# Designing an antibody Fv against a DUF2384 protein

The target is a DUF2384 domain-containing protein from Cytophagales.

Target sequence: MEITVRVEDSEGPFLMELLRKFSFVQDVKQNQSSIASQIDVLWQQKASKLFETRKDFDSWLKNPNQAIDKRIPVDLLSEDGGFEVVTKLMGRLEHGIMA

Starting Fv: VH: QVQLVQSGAEVKKPGSSVKVSCKASGYLFTLFRMHWVRQAPGQGLEWIGYINPGSGSIEYNQKFKDKATITADESTNTAYMELSSLRSEDTAVYYCARGLGQRGYWGQGTLVTVSS VL: DIQMTQSPSTLSASVGDRVTITCSASSSVSELHWYQQKPGKAPKLLIYTASNLQSGVPARFSGSGSGTEFTLTISSLQPDDFATYYCHQLDDDTATFGQGTKVEVK

Backbone model:
Amino acid sequence: MEITVRVEDSEGPFLMELLRKFSFVQDVKQNQSSIASQIDVLWQQKASKLFETRKDFDSWLKNPNQAIDKRIPVDLLSEDGGFEVVTKLMGRLEHGIMA
Amino acid sequence: QVQLVQSGAEVKKPGSSVKVSCKASGYLFTLFRMHWVRQAPGQGLEWIGYINPGSGSIEYNQKFKDKATITADESTNTAYMELSSLRSEDTAVYYCARGLGQRGYWGQGTLVTVSS
Amino acid sequence: DIQMTQSPSTLSASVGDRVTITCSASSSVSELHWYQQKPGKAPKLLIYTASNLQSGVPARFSGSGSGTEFTLTISSLQPDDFATYYCHQLDDDTATFGQGTKVEVK
């Protein structure tokens, strides 16, 4: 079982050291990006060309989306593979605009 | 293809109201803001406000806050703008626009003439 | 509200002229766009985000500037370029158009 936690950057090294002391913890890894960092990447790479403003993109991320069975895109960013699902979802919006 | 088709020209008397429609097709209606912009004869463009049909967000230019009411109907992909208490200075062409930036499209315009 | 002031209001020019139009904002603007409008038609986007050329717009059009001062330049005016030009700012909540610059035949 894998567990992911979000902590302030300054507290990360301490928490990782603490977790490694437990005999039942198999592996402790730092994620390379946070949800906020993923949102910023999505904005810079693709969303700024689709949405009129950052506010509109943030709202879209927080609303249920029919194309993913009414799941909320921002919630997917905390799941394995969720970044790619959201990226593909935005790619479908881009194709519909280009028609 | 993206299309924005507005309702036809209107001639109204002072004090009455008018509701202009903007039917969208060829894109996801909830993805983009729908803006309303007017242009009086011989004058520049004036932004009235927008609705985001996806989030329900609505914003108005302060000048039009008591004049215009912007709504949208997702089931018909149609945005509406109602103008109340019409006066002669409200005579203008009224445009709907899907976004105002890179991916923007404009409707054909609706002439509203207010005369006694 | 941010106010947008264009200069000049009217400009007389000949085919081949270099045309420069300026737009000044009352406070710093992050999203500035330039539109072209011909009589009886809806506005057409030329430049987005100060300096990016919209697809299908001729390379003689260019934009520059940041903060509160922005410029639209037509390097060599063509007959199709006689029109009115608007700068436009967009933020999260509001939008504002400049008063317009009419480019006329000299």

The site combines two stretches of helix and loop. One runs from target Lys49 to Asn63 and is rich in charged and polar side chains. The other, from Leu93 to Ala99, is largely hydrophobic.

All structures and effects described here come from computational prediction, and none has been confirmed by experiment. Binder residues are labelled heavy or light and numbered sequentially along each chain. Each mutant is compared with the current lead, initially the starting Fv, which has no reliable predicted placement on the target.

## Heavy p.Gly99Ser

Heavy Gly99 lies in CDR-H3 and has no assignable contacts at the outset. Serine is favored by the calculation, and this mutant becomes the current lead. The new residue packs against target Glu52; it may help by filling a small space or restraining the loop.

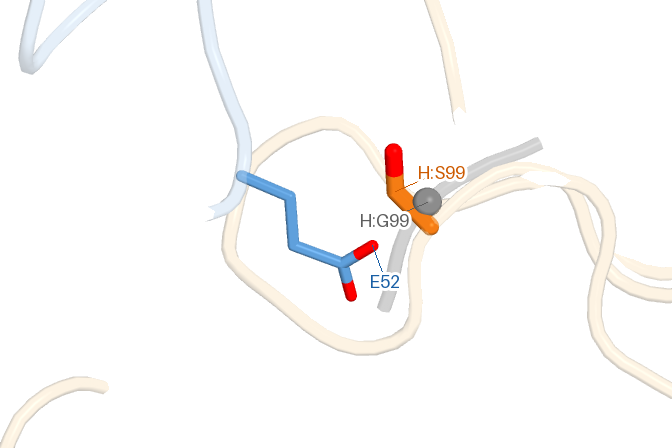
Heavy p.Gly99Ser, with the old residue in gray, the new side chain in orange and target Glu52 in blue. These views use one predicted model apiece and draw its polar contacts as dashes; the text counts only contacts that most of the models share.

## Heavy p.Arg33Lys

In CDR-H1, heavy Arg33 hydrogen-bonds to target Thr53 and forms a salt bridge with Asp56, packing against both, close to the similarly charged Lys55. Lysine brings a large predicted loss and is discarded. No dependable complex emerges, suggesting that positive charge alone cannot replace arginine's broad, hydrogen-bonding guanidinium group.

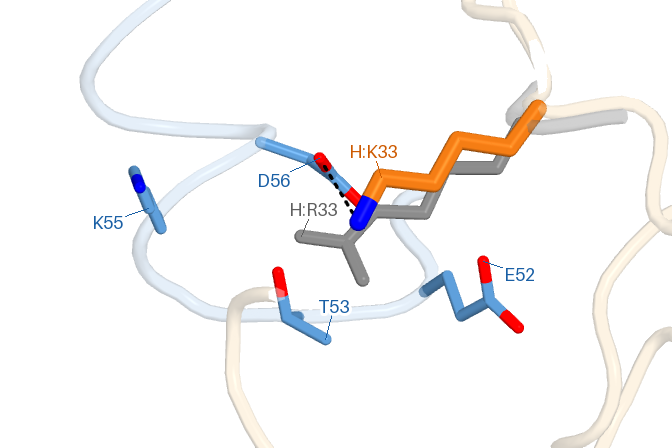
Heavy p.Arg33Lys with target Glu52, Thr53, Lys55 and Asp56.

## Heavy p.Tyr50Ile + heavy p.Leu100Pro

Heavy Tyr50 in CDR-H2 grazes target Lys55, while heavy Leu100 in CDR-H3 hydrogen-bonds through its backbone to target Glu52. The pair is strongly disfavored and dropped, its placement uncertain. Proline has no amide hydrogen to offer a carboxylate, a plausible cause, although losing the tyrosine could also contribute.

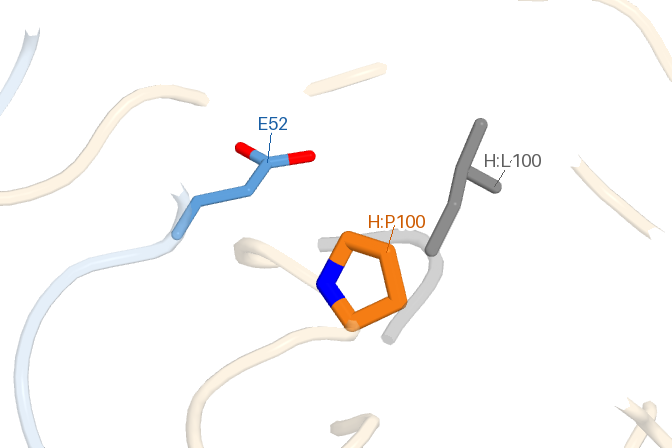
Heavy p.Leu100Pro with target Glu52.

## Heavy p.Ser55Thr

Heavy Ser55 in CDR-H2 makes only glancing contact with target Ser59 and Asn63. Threonine gives a predicted loss, so serine stays. The mutant cannot be positioned reliably, and such marginal contacts do not explain why an extra methyl group matters.

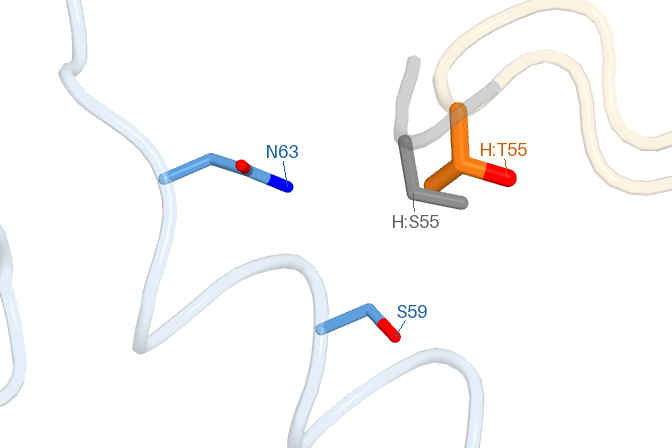
Heavy p.Ser55Thr with target Ser59 and Asn63.

## Heavy p.Gly54Lys + light p.Leu90Lys

Heavy Gly54 in CDR-H2 brushes target Asn63, and light Leu90 in CDR-L3 rests against target Glu52 and Thr53. The calculation disfavors the two lysines, and neither is kept. The binding geometry is unresolved. Burying a charge where leucine packed, or losing glycine's backbone freedom, could be responsible.

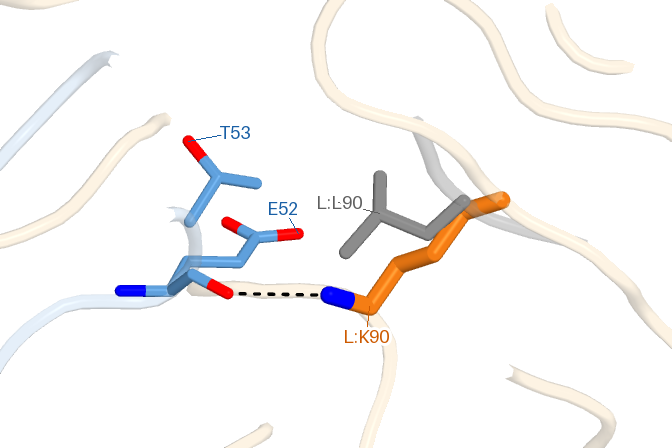
Light p.Leu90Lys with target Glu52 and Thr53.

## Heavy p.Ser57Asp + light p.Ala95Ser

Heavy Ser57 in CDR-H2 just reaches target Lys55; light Ala95 in CDR-L3 has no consistent partner on the target. Together the mutations yield a predicted gain and are carried forward. Heavy Asp57 hydrogen-bonds to target Ser59, while light Ser95 remains unengaged. A carboxylate is a good acceptor for a hydroxyl, but the two contributions cannot be separated.

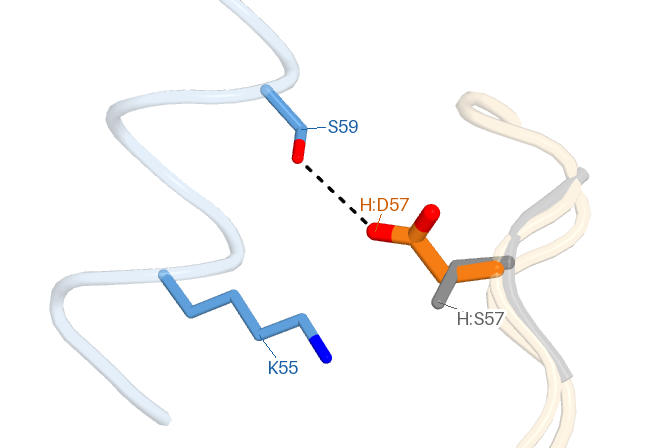
Heavy p.Ser57Asp with target Lys55 and Ser59.

## Heavy p.Phe32Trp + heavy p.Ser99Gly

Heavy Phe32 in CDR-H1 lies against target Ile97, and heavy Ser99 against target Glu52. This combination is disfavored, leaving the current lead in place. The tryptophan packs against Glu52 instead of Ile97, and the glycine scarcely reaches Glu52. Heavy Leu31 loses target Ile97, while heavy Leu28 picks up Ile97 and Met98. The larger ring may rearrange CDR-H1, though undoing the earlier serine mutation could itself explain the loss.

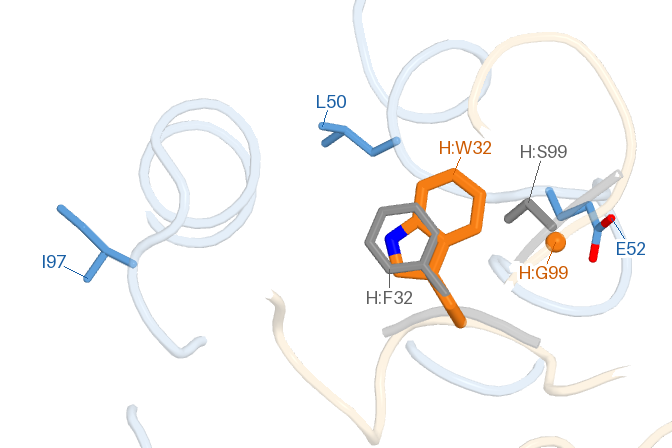
Heavy p.Phe32Trp + heavy p.Ser99Gly with target Leu50, Glu52 and Ile97.

## Heavy p.His35Phe + heavy p.Asn52Ser

Heavy His35 in CDR-H1 packs against target Glu52 and hydrogen-bonds to it. Heavy Asn52 in CDR-H2 hydrogen-bonds to target Asp56. The predicted loss is large, and both mutations are set aside. No convincing arrangement remains. Phenylalanine cannot supply histidine's hydrogen bond and serine may be too short, so both acidic residues may lose a partner.

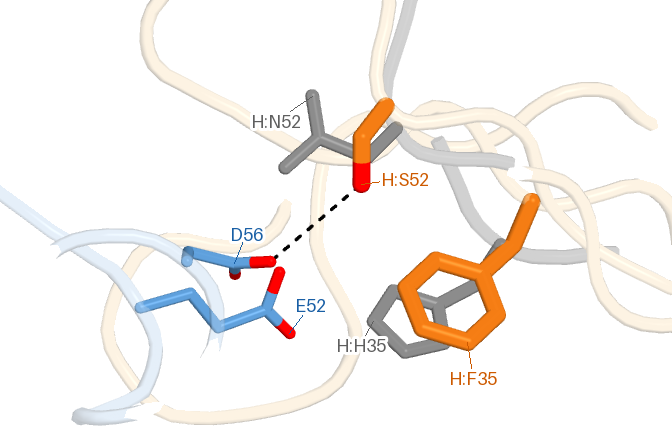
Heavy p.His35Phe + heavy p.Asn52Ser with target Glu52 and Asp56.

## Heavy p.Arg33Ser + light p.Asp91Gln

Heavy Arg33 engages target Thr53 and Asp56, whereas light Asp91 in CDR-L3 only skims Thr53. The calculation strongly disfavors this mutant, which is not retained and has no trustworthy placement. Removing the salt bridge is a likely cause, consistent with this position's sensitivity to lysine, although the light-chain mutation may add to the damage.

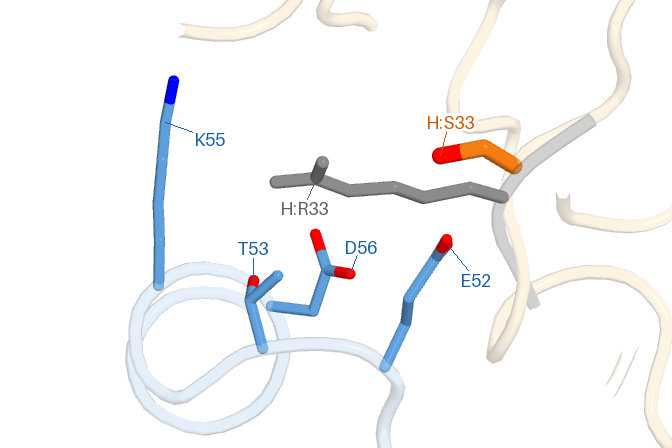
Heavy p.Arg33Ser with target Glu52, Thr53, Lys55 and Asp56.

## Heavy p.Phe32Leu + heavy p.Arg103Asn

Heavy Phe32 contacts target Ile97. In CDR-H3, heavy Arg103 lies along target Lys49 and hydrogen-bonds to its backbone. The double mutant is favored and becomes the current lead. Leucine preserves the Ile97 contact, while asparagine keeps the backbone bond and now packs against Ile97 rather than Lys49. Smaller side chains may fit better here, and removing a positive charge near a lysine may help; this comparison cannot apportion the gain.

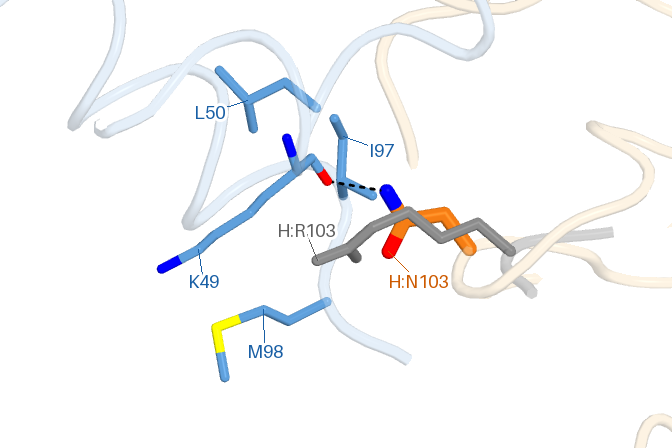
Heavy p.Arg103Asn with target Lys49, Leu50, Ile97 and Met98.

## Heavy p.Asn52His

Heavy Asn52 donates a hydrogen bond to target Asp56. Histidine produces a predicted loss and is not adopted. Its ring touches Asp56 without that bond, and heavy Arg33 now meets target Glu52 and approaches the positive Lys55. Asparagine's amide probably has a reach and orientation that neither histidine nor the earlier serine matches.

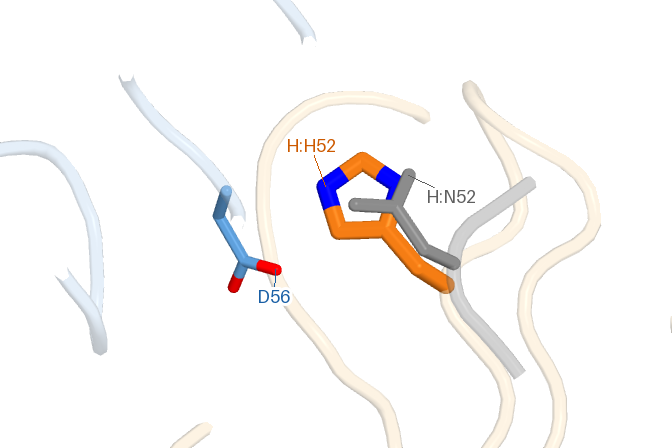
Heavy p.Asn52His with target Asp56.

## Heavy p.Leu31Ile

Heavy Leu31 in CDR-H1 nestles against target Phe51, Leu93 and Ile97. The calculation is essentially indifferent to isoleucine, so leucine remains. Isoleucine retains Leu93 and Ile97 but loses Phe51. Meanwhile, heavy Leu28 gains a backbone-to-backbone hydrogen bond with target Gly96, and heavy Asp57 regains a lapsed bond to target Ser59. These changes may roughly cancel.

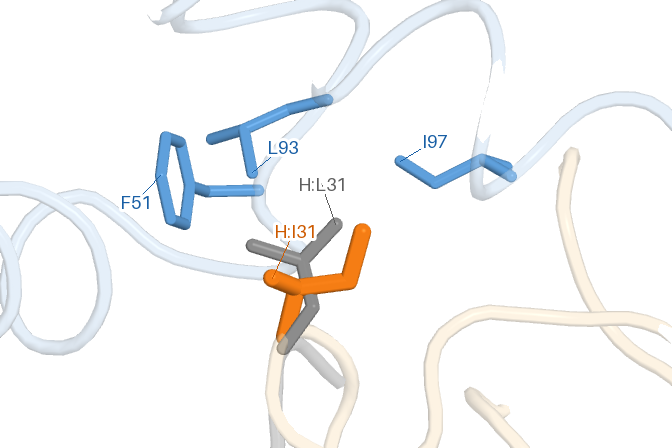
Heavy p.Leu31Ile with target Phe51, Leu93 and Ile97.

## Heavy p.His35Thr + heavy p.Arg98Phe

Heavy His35 bonds to and packs against target Glu52, while heavy Arg98 in CDR-H3 lightly touches target Ile97. Replacing both causes a large predicted loss, and the current lead stands. The mutant's position on the target is unclear. Threonine may be too short to reach Glu52, but the arginine's removal could matter as well.

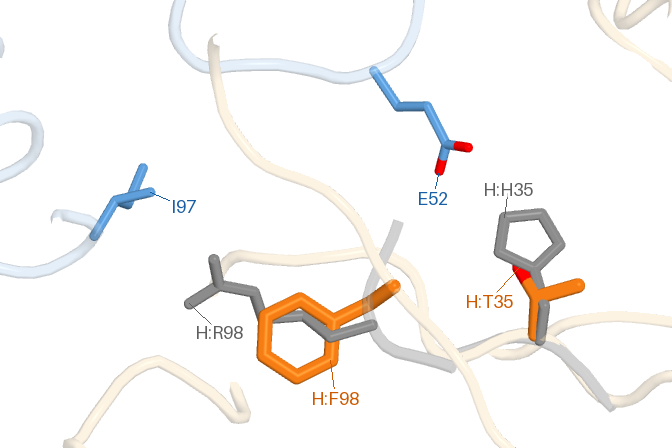
Heavy p.His35Thr + heavy p.Arg98Phe, superimposed on the current lead's pose, with target Glu52 and Ile97.

## Heavy p.Leu32Phe

Heavy Leu32 sits against target Ile97. Restoring phenylalanine is disfavored, so leucine is kept. The ring still touches Ile97, but heavy Asn103 no longer does. Renewed contacts from heavy Asp57 to target Ser59 and heavy Ser99 to target Glu52 apparently fail to compensate. This reversal isolates a benefit of leucine when heavy Asn103 is present, perhaps because it leaves room for both side chains.

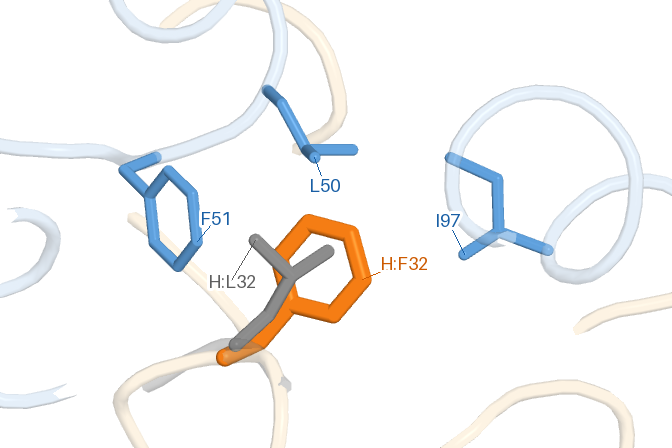
Heavy p.Leu32Phe with target Leu50, Phe51 and Ile97.

## Heavy p.Gln102Leu

Heavy Gln102 in CDR-H3 makes no persistent contact with the target. Leucine brings a predicted gain and joins the current lead. It packs against target Lys49, and heavy Tyr27 gains contact with target Ile97. Although lysine ends in a charge, its methylene chain is nonpolar, which probably suits leucine.

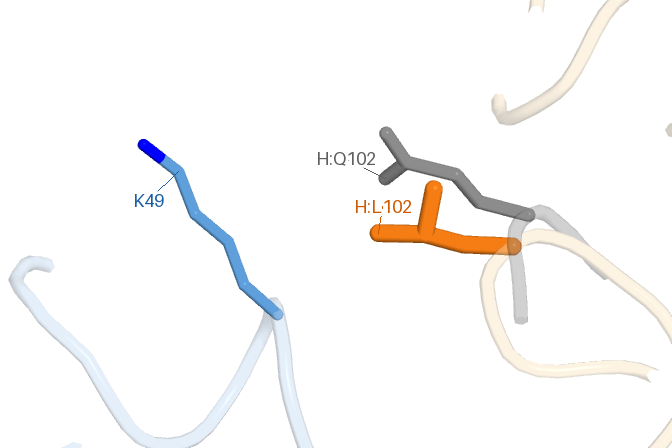
Heavy p.Gln102Leu with target Lys49.

## The final design

The best design carries heavy p.Phe32Leu + p.Ser57Asp + p.Gly99Ser + p.Gln102Leu + p.Arg103Asn, together with light p.Ala95Ser. It is strongly favored over the starting Fv, and its interface is predicted with moderate confidence.

Final Fv: VH: QVQLVQSGAEVKKPGSSVKVSCKASGYLFTLLRMHWVRQAPGQGLEWIGYINPGSGDIEYNQKFKDKATITADESTNTAYMELSSLRSEDTAVYYCARSLGLNGYWGQGTLVTVSS VL: DIQMTQSPSTLSASVGDRVTITCSASSSVSELHWYQQKPGKAPKLLIYTASNLQSGVPARFSGSGSGTEFTLTISSLQPDDFATYYCHQLDDDTSTFGQGTKVEVK

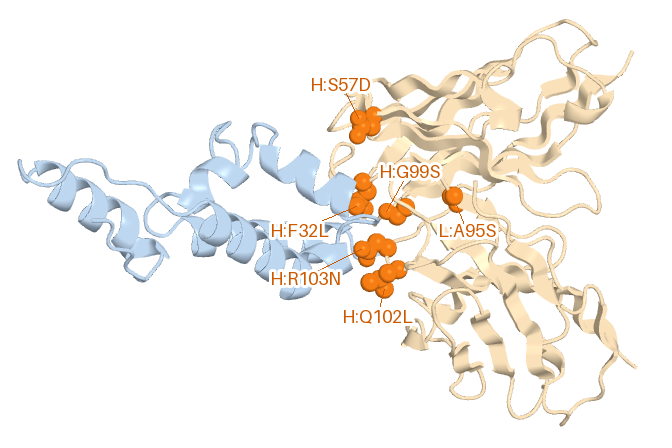
The whole final complex, with the target pale blue, the binder pale orange and side chains that differ from the start as orange spheres.

## What this target wants from a binder

The predictions favor well-placed hydrogen-bond donors around target Glu52, Thr53 and Asp56. Heavy Arg33 serves Thr53 and Asp56, and even lysine is a poor substitute. Heavy His35 and the backbone of heavy Leu100 bond to Glu52, with heavy Ser99 and light Leu90 packed alongside. Asparagine is preferred at heavy position 52, although its bond, like that of heavy Asp57, is not evident in the final model.

On the hydrophobic patch, the calculation favors medium-sized aliphatic side chains: leucine or isoleucine at heavy position 31, near target Leu93, and leucine at heavy position 32, against target Ile97. Around target Lys49, it favors nonpolar packing from heavy Leu102, with heavy Asn103 bonding to the backbone of target Lys49 and Leu50. Light Asp93 adds a modelled salt bridge to target Lys55, untested by mutation.

The predictions argue against replacing heavy Arg33, or introducing phenylalanine at heavy position 32, histidine at 52 or threonine at 55. They also caution against replacing heavy His35, placing proline at heavy position 100 or putting lysine at light position 90, though these warnings rest only on paired mutations.